# Fitting a minibinder to riboflavin synthase

The binder covers a patch of bacterial riboflavin synthase where a helix near the end of the chain lies beside several loops. This surface mixes exposed hydrophobic side chains with charged groups and backbone atoms available for hydrogen bonding.

Target sequence: MFSGIVFDLAKVKSVRSKGGLKILEIRLNKNIKNPEKGMSIAVNGVCLTASLIKNAREFHADVTAETMKKSTLSEIRAGSPVNVEFPVQPHGFLSGHIVQGHVDCTGIIKDVKKENGNVIITAGYPQEFARYIIEKGSVCVDGISLTAFDVKKNAFSVSVIPETLNSTGVKFYKNGSKVNLEFDIIGKYIERQLKADNGEIK

The starting binder, a helical protein of 71 residues: MSLKERRKARFEIIYRLVSKERYKQIKKYFKEEVKKVIESDDGDDDDDYEFLTEEEYLELLMKVVKKVIKQ

Predicted structure:
């Protein structure tokens, strides 16, 4: 479980394919927090399993075919900047919101505008997800917990303060940039309960 | 954004996805469950919720949602 507060803006050192998996080697600027083989790590908001802790600042993570279909990780290359977050300790939440690291879809940046030191980002998203996002609600963009405003059926805006801008991949966003989107858990949970009540599997 | 605002937005998502009757039941039962956990005899909805972590808040809310929908 994550909070959507990025720990480090890391870099992909290499990308390999093995047995239908994509394997990312990622290098951080900071030491890996509580390193353990098999730990979960959020990479641009995607929860991945660390298959190898190579050293204090490098790990390998496997990306499944399903994860590649739902996320921007299918397009990751050596040299790509990535937001990294380690799992939140129990009772350790101080800010952000609850983020699973289960990306719902990709979005596309439609506009980037500077306003008084902040940056206003407008992102487009598929309309079938409109029911999960509302004005002043939380949304996770590339693993960053943000507050949505000017919410439309197919787009929303977020305001990014300088600290977040400088410490995350947001500084590289331009029109046409693809981003990972995860919407609030409660809407997805409710629909799962409604489907279980109707006898649907899963 | 404030904790209160985030929690209000989450109830707006619930309102959108369930019937009006289920929404009222969720609000009622959630208030009752929070009161049990906090041991408060003050019925002010806004103040009672501030003592919960986000994990505790979501666990109680999900429990109530499941109960109401399962009925």
């Amino acid at each position: 479980m994550f909070s959507g507060i990025v720990f480090d803006l890391a870099k992909v050192k290499s990308v390999r394919s093995k047995g239908g998996l994509k394997i990312l080697e990622i290098r951080l600027n900071k030491n890996i927090k509580n390193p353990e083989k098999g730990m979960s790590i959020a990479v641009n908001g995607v929860c991945l399993t660390a298959s190898l802790i190579k050293n204090a600042r490098e790990f390998h993570a496997d990306v499944t075919a399903e994860t590649m279909k739902k996320s921007t990780l299918s397009e990751i290359r050596a040299g790509s900047p990535v937001n990294v977050e380690f799992p939140v300790q129990p009772h350790g939440f101080l800010s952000g919101h609850i983020v699973q690291g289960h990306v719902d879809c990709t979005g596309i940046i439609k506009d980037v505008k500077k306003e008084n030191g902040n940056v206003i980002i407008t992102a487009g998203y598929p309309q079938e997800f409109a029911r999960y996002i509302i004005e002043k609600g939380s949304v996770c963009v590339d693993g960053i917990s943000l507050t949505a405003f000017d919410v439309k059926k197919n787009a929303f805006s977020v305001s990014v303060i300088p600290e977040t801008l400088n410490s995350t991949g947001v500084k590289f966003y331009k029109n046409g940039s693809k981003v990972n989107l995860e919407f609030d858990i409660i809407g997805k949970y409710i629909e799962r309960q409604l489907k279980a009540d109707n006898g649907e599997i899963k | 954004m404030s904790l209160k605002e985030r929690r209000k937005a989450r109830f707006e998502i619930i309102y959108r996805l369930v019937s009006k009757e289920r929404y009222k039941q969720i609000k009622k039962y959630f208030k009752e469950e929070v009161k049990k956990v906090i041991e408060s005899d003050d019925g002010d909805d806004d103040d009672d919720y501030e003592f919960l972590t986000e994990e505790e808040y979501l666990e109680l809310l999900m429990k109530v949602v499941k109960k109401v929908i399962k009925q």

All structures here are modelled, so read every effect on binding as a prediction, not a measurement. Each candidate makes substitutions in the working design, the best binder so far, and is compared with it.

## Candidate 1

Q: A colleague thinks L17F with L61I weakens binding. Is that true?

A: No, predicted binding is comparable, so neither is kept. In the binder's first helix, F17 retains leucine's contacts with target R131, G187 and I190 and adds Y132 and E191. In its fourth helix, I61 only grazes target I186, where leucine packed. The effects may cancel.

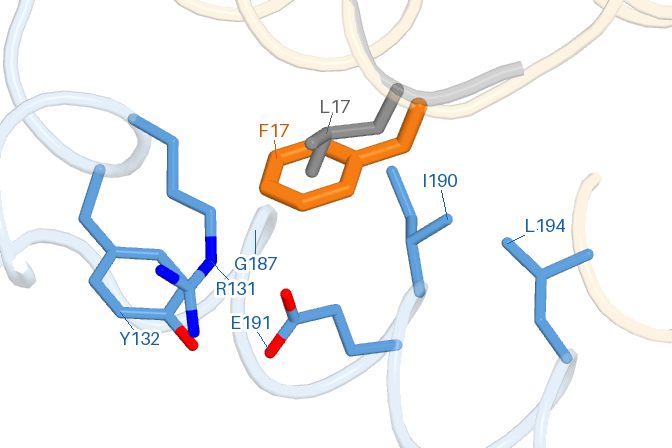
L17F, with the old side chain gray, the new one orange and target residues, including R131, Y132 and I190, blue. Here and below, any dashes link polar atoms that lie close in one sampled model; the text follows the consensus of the predictions, so the two can differ.

## Candidate 2

Q: What's the likely effect of M1Q?

A: A predicted gain in binding, and Q1 is kept. The binder's first residue stays against target T147 but leaves K136, while binder R6 picks up target S138. This exchange does not clearly explain the gain.

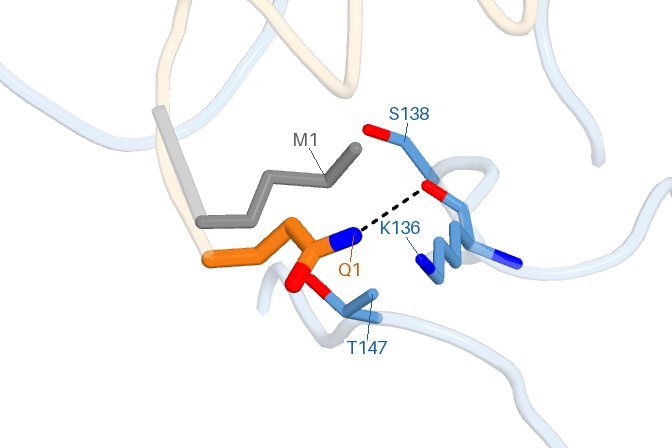
M1Q beside target K136, S138 and T147.

## Candidate 3

Q: Do E39G, D42S and D48L favour or disfavour binding?

A: Neither, in the model, and the working design stands. These substitutions remove negative charges from a loop and the third helix, at positions with no stable target contact before or after.

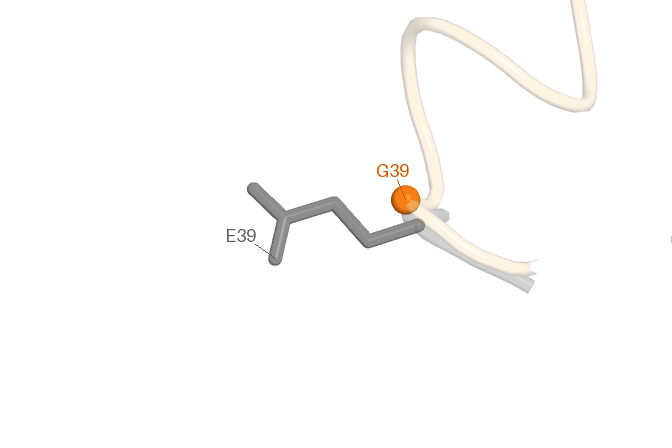
E39G, with no target residue near enough to draw.

## Candidate 4

Q: Would you agree with a colleague that A9S, R16Y, L17F and V65P weaken binding?

A: Yes, predicted binding is far poorer, and all are dropped. The model cannot place this binder reliably, so its contacts are unknown. Tyrosine replaces an arginine that hydrogen-bonds to the target backbone, and proline may disrupt the helix facing target Y189. Either could contribute.

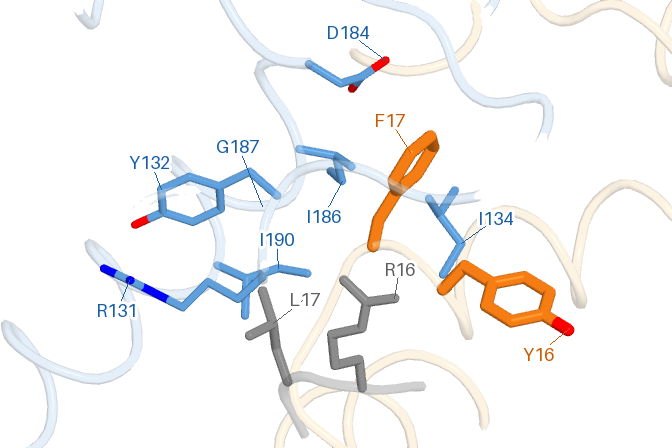
L17F and R16Y laid onto the earlier pose, near target R131, Y132 and I134.

## Candidate 5

Q: What should we expect from Q1Y, E5D and M62E?

A: A large predicted loss, so none is kept. No dependable pose emerges. M62 lay against target I185 and Y189, and a charge in that hydrophobic spot is plausibly costly, though it is not tested alone.

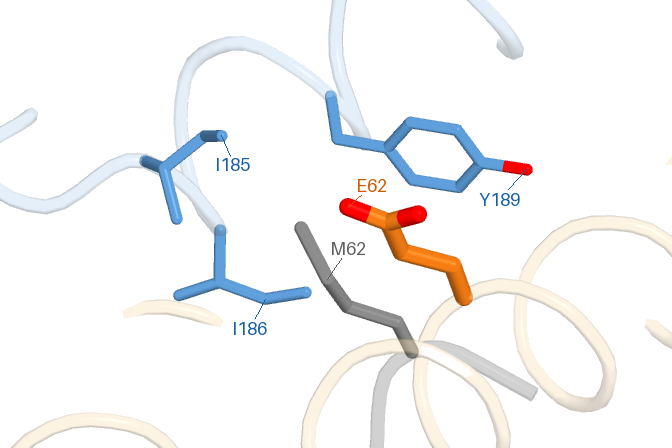
M62E beside target I185, I186 and Y189.

## Candidate 6

Q: Do Q1I, R6Y and E54K help or hinder binding?

A: They greatly hinder predicted binding and are discarded. Previously, R6 hydrogen-bonded to the backbone of target G96, E54 touched target I98, and Q1 met target T147. With the new placement uncertain, the cause stays open.

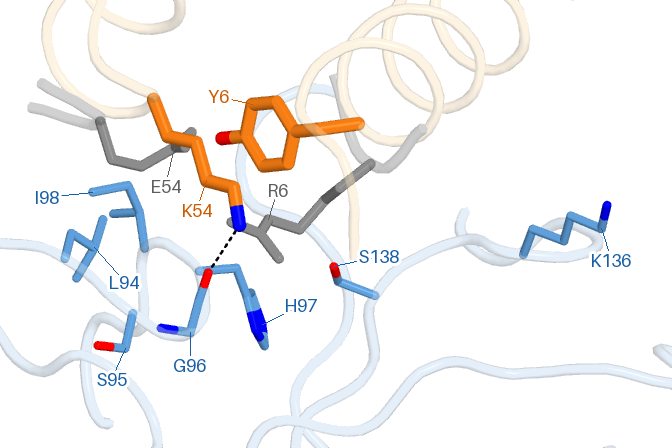
R6Y and E54K near target G96, I98 and S138.

## Candidate 7

Q: My colleague expects poorer binding from R6L with L17F. What is your opinion?

A: Binding is predicted to be stronger, and both enter the working design. L6 gives up the hydrogen bond to target G96 but stays against S138. F17 again adds target Y132 and E191, while binder R22 loses a salt bridge to target D197. The broader aromatic packing may outweigh these losses, but neither substitution is isolated.

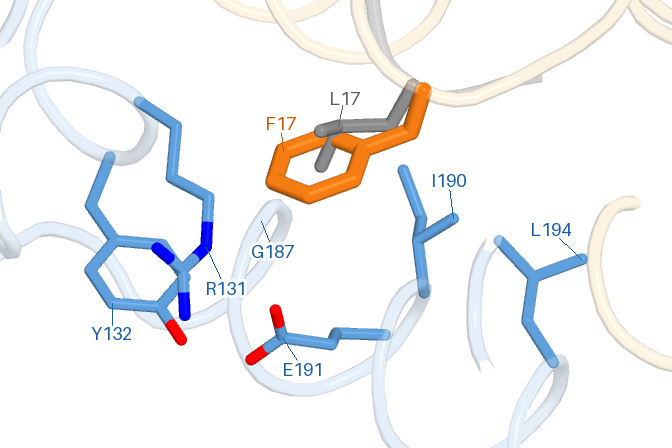
L17F among target R131, Y132, I190 and E191.

## Candidate 8

Q: What's the likely effect of A9T, L58F, K66A and I69V?

A: A large loss in computed binding, so all are dropped. The pose is unresolved. Phenylalanine might crowd target I98 and I185, and valine might fall short of isoleucine's contacts with target Q193, L194 and D197.

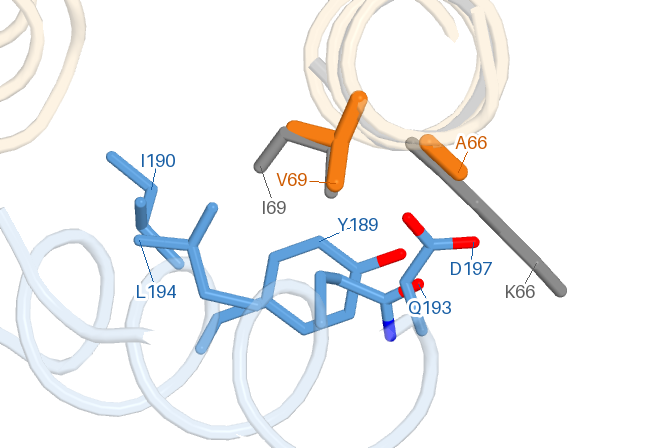
I69V and K66A near target Y189, Q193, L194 and D197.

## Candidate 9

Q: Does R16Q favour or disfavour binding?

A: It disfavours predicted binding, so R16 stays. Arginine hydrogen-bonds to the backbone of target A130, R131 and I133, whereas glutamine merely brushes R131 and I134. Binder L6 also loses target S138. Arginine's reach and multiple hydrogen-bond donors probably suit this cluster of backbone carbonyls.

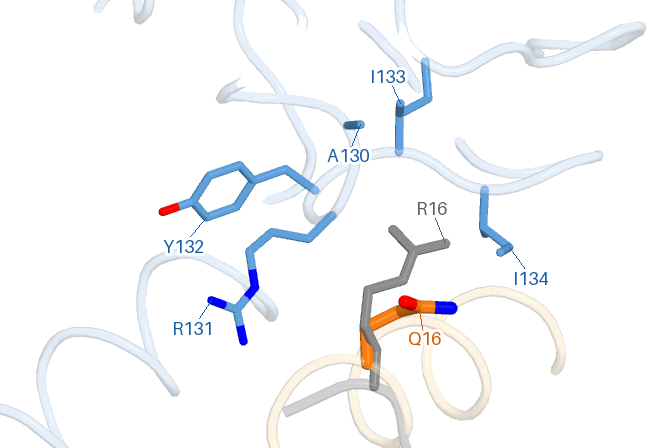
R16Q beside target A130, R131 and I133.

## Candidate 10

Q: Is it true, as a colleague suspects, that F17L, E54V and I69A weaken binding?

A: Yes, predicted binding falls sharply, and none is kept. There is no trustworthy pose to inspect. Shrinking F17 and I69 together may strip packing from the target helix carrying I190 and L194, though E54, formerly against target L94, could matter too.

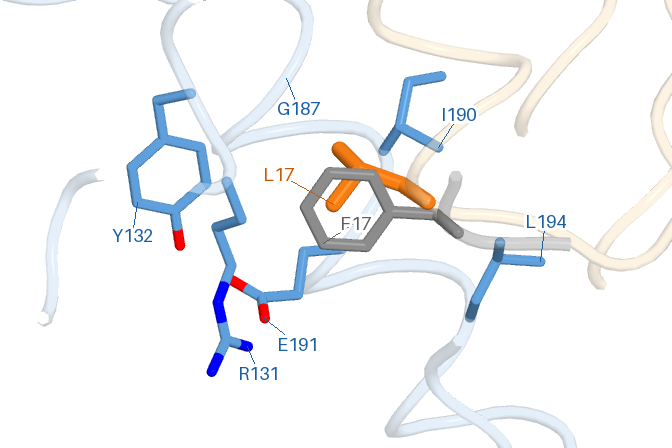
F17L near target Y132, I190 and E191.

## Candidate 11

Q: What are I13L, Y49A, L58V and M62Q likely to do?

A: No real change is predicted, and the working design stands. Position 13 trades target I134 and I186 for Y132 and G187. V58 and Q62 both lose target I185, though Q62 keeps its packing and backbone hydrogen bond with target Y189. Position 49 stays off the interface. New contacts, from binder E54 to target F93 and H97 and from binder V65 to target I190, may compensate.

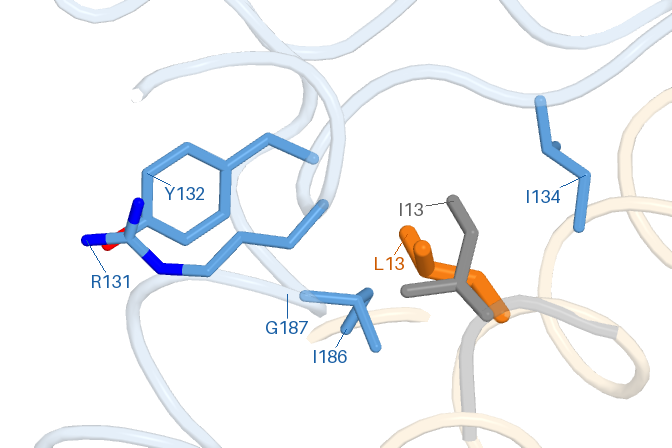
I13L among target Y132, I134, I186 and G187.

## Candidate 12

Q: Do I13V, I14L and L61F help or hinder binding?

A: They severely hinder modelled binding and are discarded. All three original side chains pack around target I186. The candidate has no reliable placement, but since its replacements are still hydrophobic, shape seems to matter in this cluster.

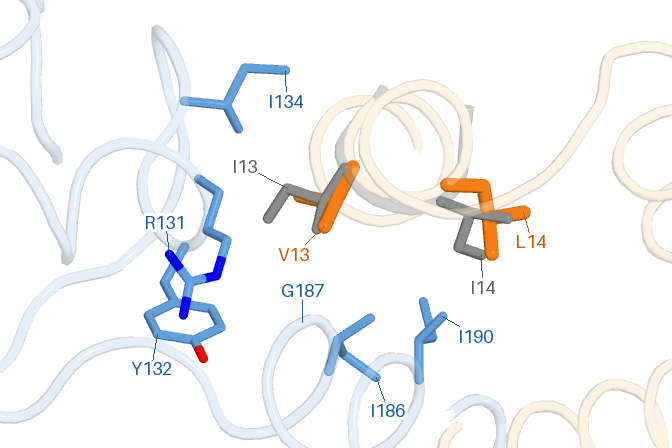
I13V and I14L near target I134, I186 and I190.

## Candidate 13

Q: A colleague believes I13A, F17M, V65L and I69A weaken binding. Do you agree?

A: Yes, predicted binding is much weaker, and none is kept. A13 loses target I186, M17 retains only target I190, and A69 just skims target Q193, while L65 still meets target Y189. The binder shifts, and its R16 loses the bond to target A130. Reduced hydrophobic packing is a likely cause, despite some new contacts elsewhere.

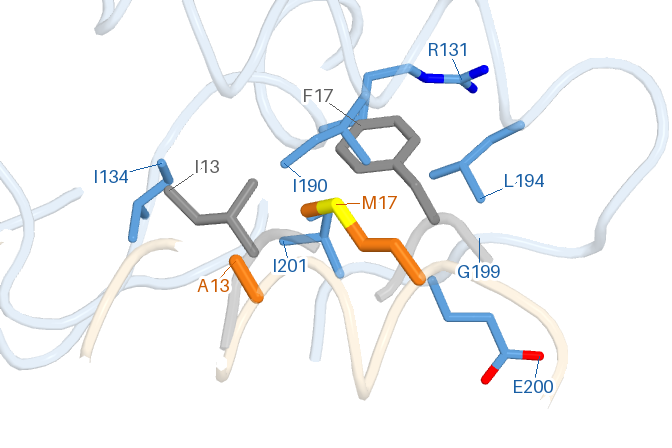
F17M and I13A near target R131, I134 and I190.

## Candidate 14

Q: What's the likely effect of L6F?

A: A predicted loss, so L6 stays. Phenylalanine keeps the contact with target S138 and adds H97. The contacts do not explain the decline, a reminder that touching more of the target need not help.

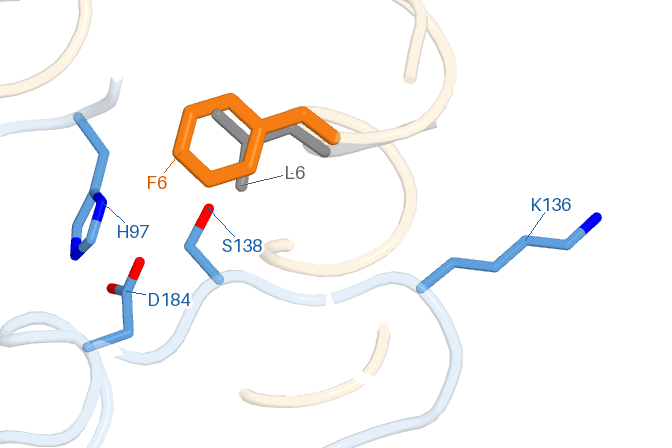
L6F beside target H97 and S138.

## Candidate 15

Q: Do E12A, L58V and K70H favour or disfavour binding?

A: They favour predicted binding, and all are carried forward. Where lysine hardly reached the target, H70 hydrogen-bonds to target Q193 and rests against A196 and D197. A12 still meets target I134, and V58 keeps target I98 but loses I185.

Elsewhere, binder E54 gains a hydrogen bond to the backbone of target I98, binder R22 regains its salt bridge, and binder I13 leaves target I186. The added polar contacts may drive the gain, but no single substitution can be credited.

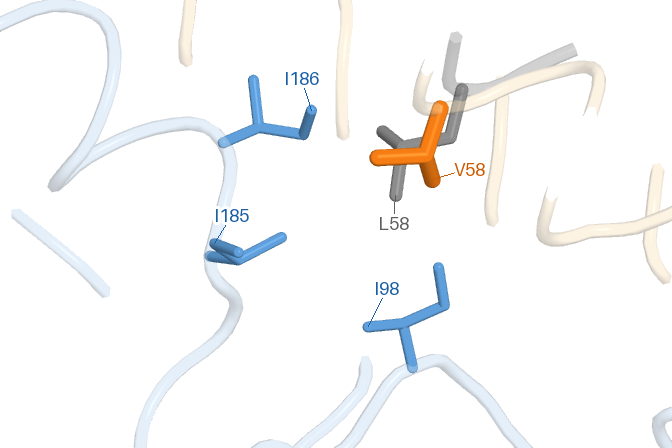
L58V beside target I98, I185 and I186.

## Candidate 16

Q: My colleague expects poorer binding from I13L, S19P, K24D and V65I. Is that so?

A: No, computed binding is stronger, and all four join the working design. L13 keeps target I134 and adds Y132 and G187. I65 brings a larger side chain to valine's partners, target Y189 and I190. Fuller packing may help, although P19 and D24, without lasting target contacts, could act through the binder's fold.

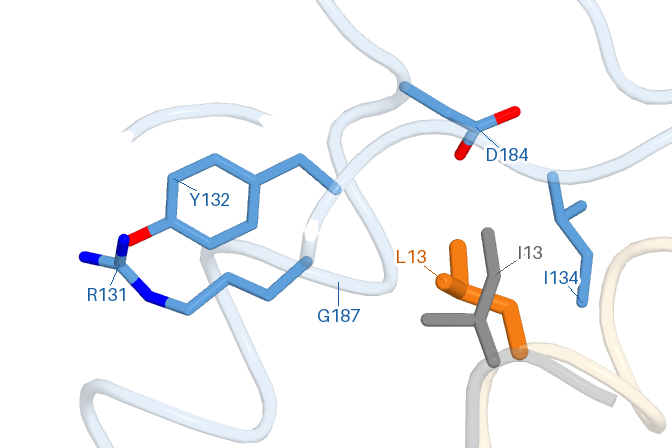
I13L among target Y132, I134 and G187.

## Candidate 17

Q: What should we expect from E55L?

A: Essentially unchanged predicted binding, so E55 stays. Glutamate touches target M1, while leucine lies against target P90, F93 and I98. The hydrophobic match looks sensible but brings no evident benefit.

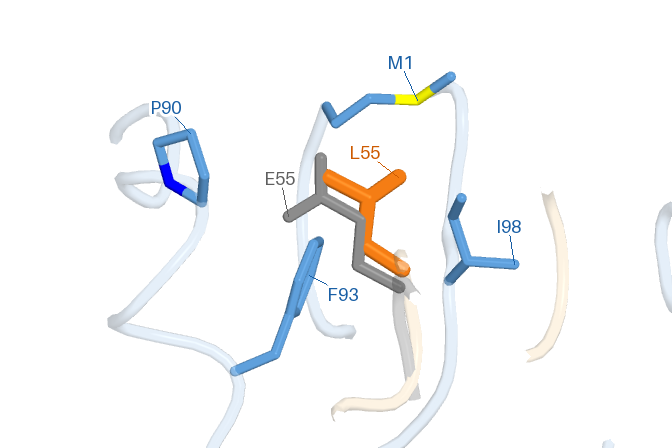
E55L near target M1, P90, F93 and I98.

## Candidate 18

Q: Do R10A, A12E and F17L help or hinder binding?

A: They strongly hinder predicted binding and are dropped. The model finds no convincing pose. Alanine cannot form R10's salt bridge with target D184, and leucine earlier covered less of the target than F17. Both may contribute, as may the restored charge at position 12.

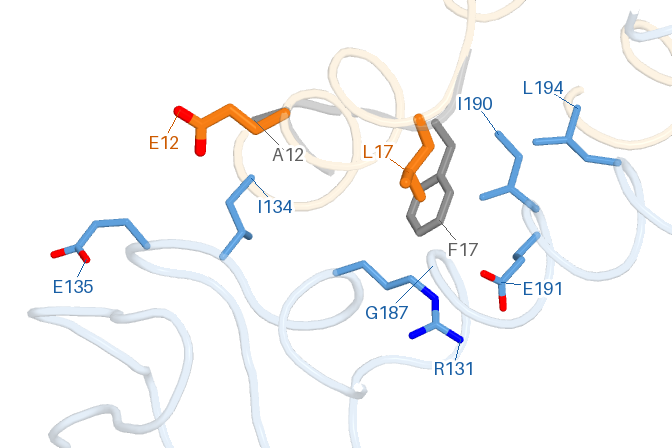
F17L and A12E laid onto the earlier pose, near target R131, I134 and I190.

## What this target wants

Candidate 16 is the best design overall, with far better predicted binding than the start and a confidently modelled interface. It carries M1Q, R6L, E12A, I13L, L17F, S19P, K24D, L58V, V65I and K70H.

Final sequence: QSLKELRKARFALIYRFVPKERYDQIKKYFKEEVKKVIESDDGDDDDDYEFLTEEEYVELLMKVIKKVIHQ

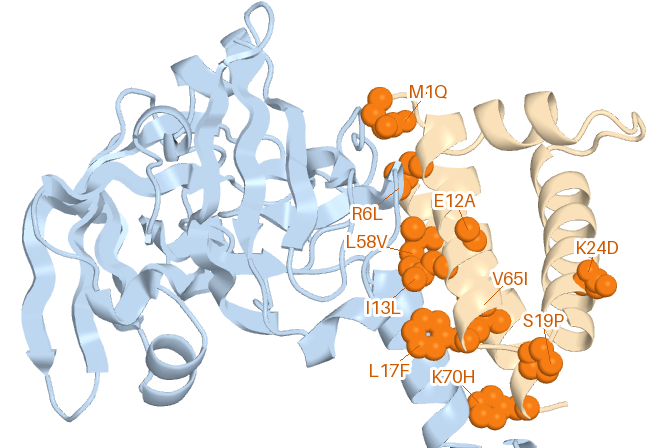
The final complex, with the target pale blue, the binder pale orange and side chains that differ from the start as orange spheres.

The predictions favour hydrophobic cover along the target helix from I185 to L194. Binder L13, I14 and aromatic F17 supply it from the first helix, and L61, M62, I65 and I69 from the fourth.

Around that core, they favour well-placed polar groups: binder R10 pairing with target D184, R16 bonding to the target backbone around R131, E54 to the backbone of target I98, and H70 to target Q193. Single substitutions give the clearest preferences: glutamine over methionine at binder position 1, leucine over phenylalanine at 6, and arginine over glutamine at 16.

On the weaker evidence of combined substitutions, the predictions argue against shrinking several core side chains together, reshaping the whole cluster around target I186, removing binder R10, or placing a charge at binder position 62 or a proline at 65.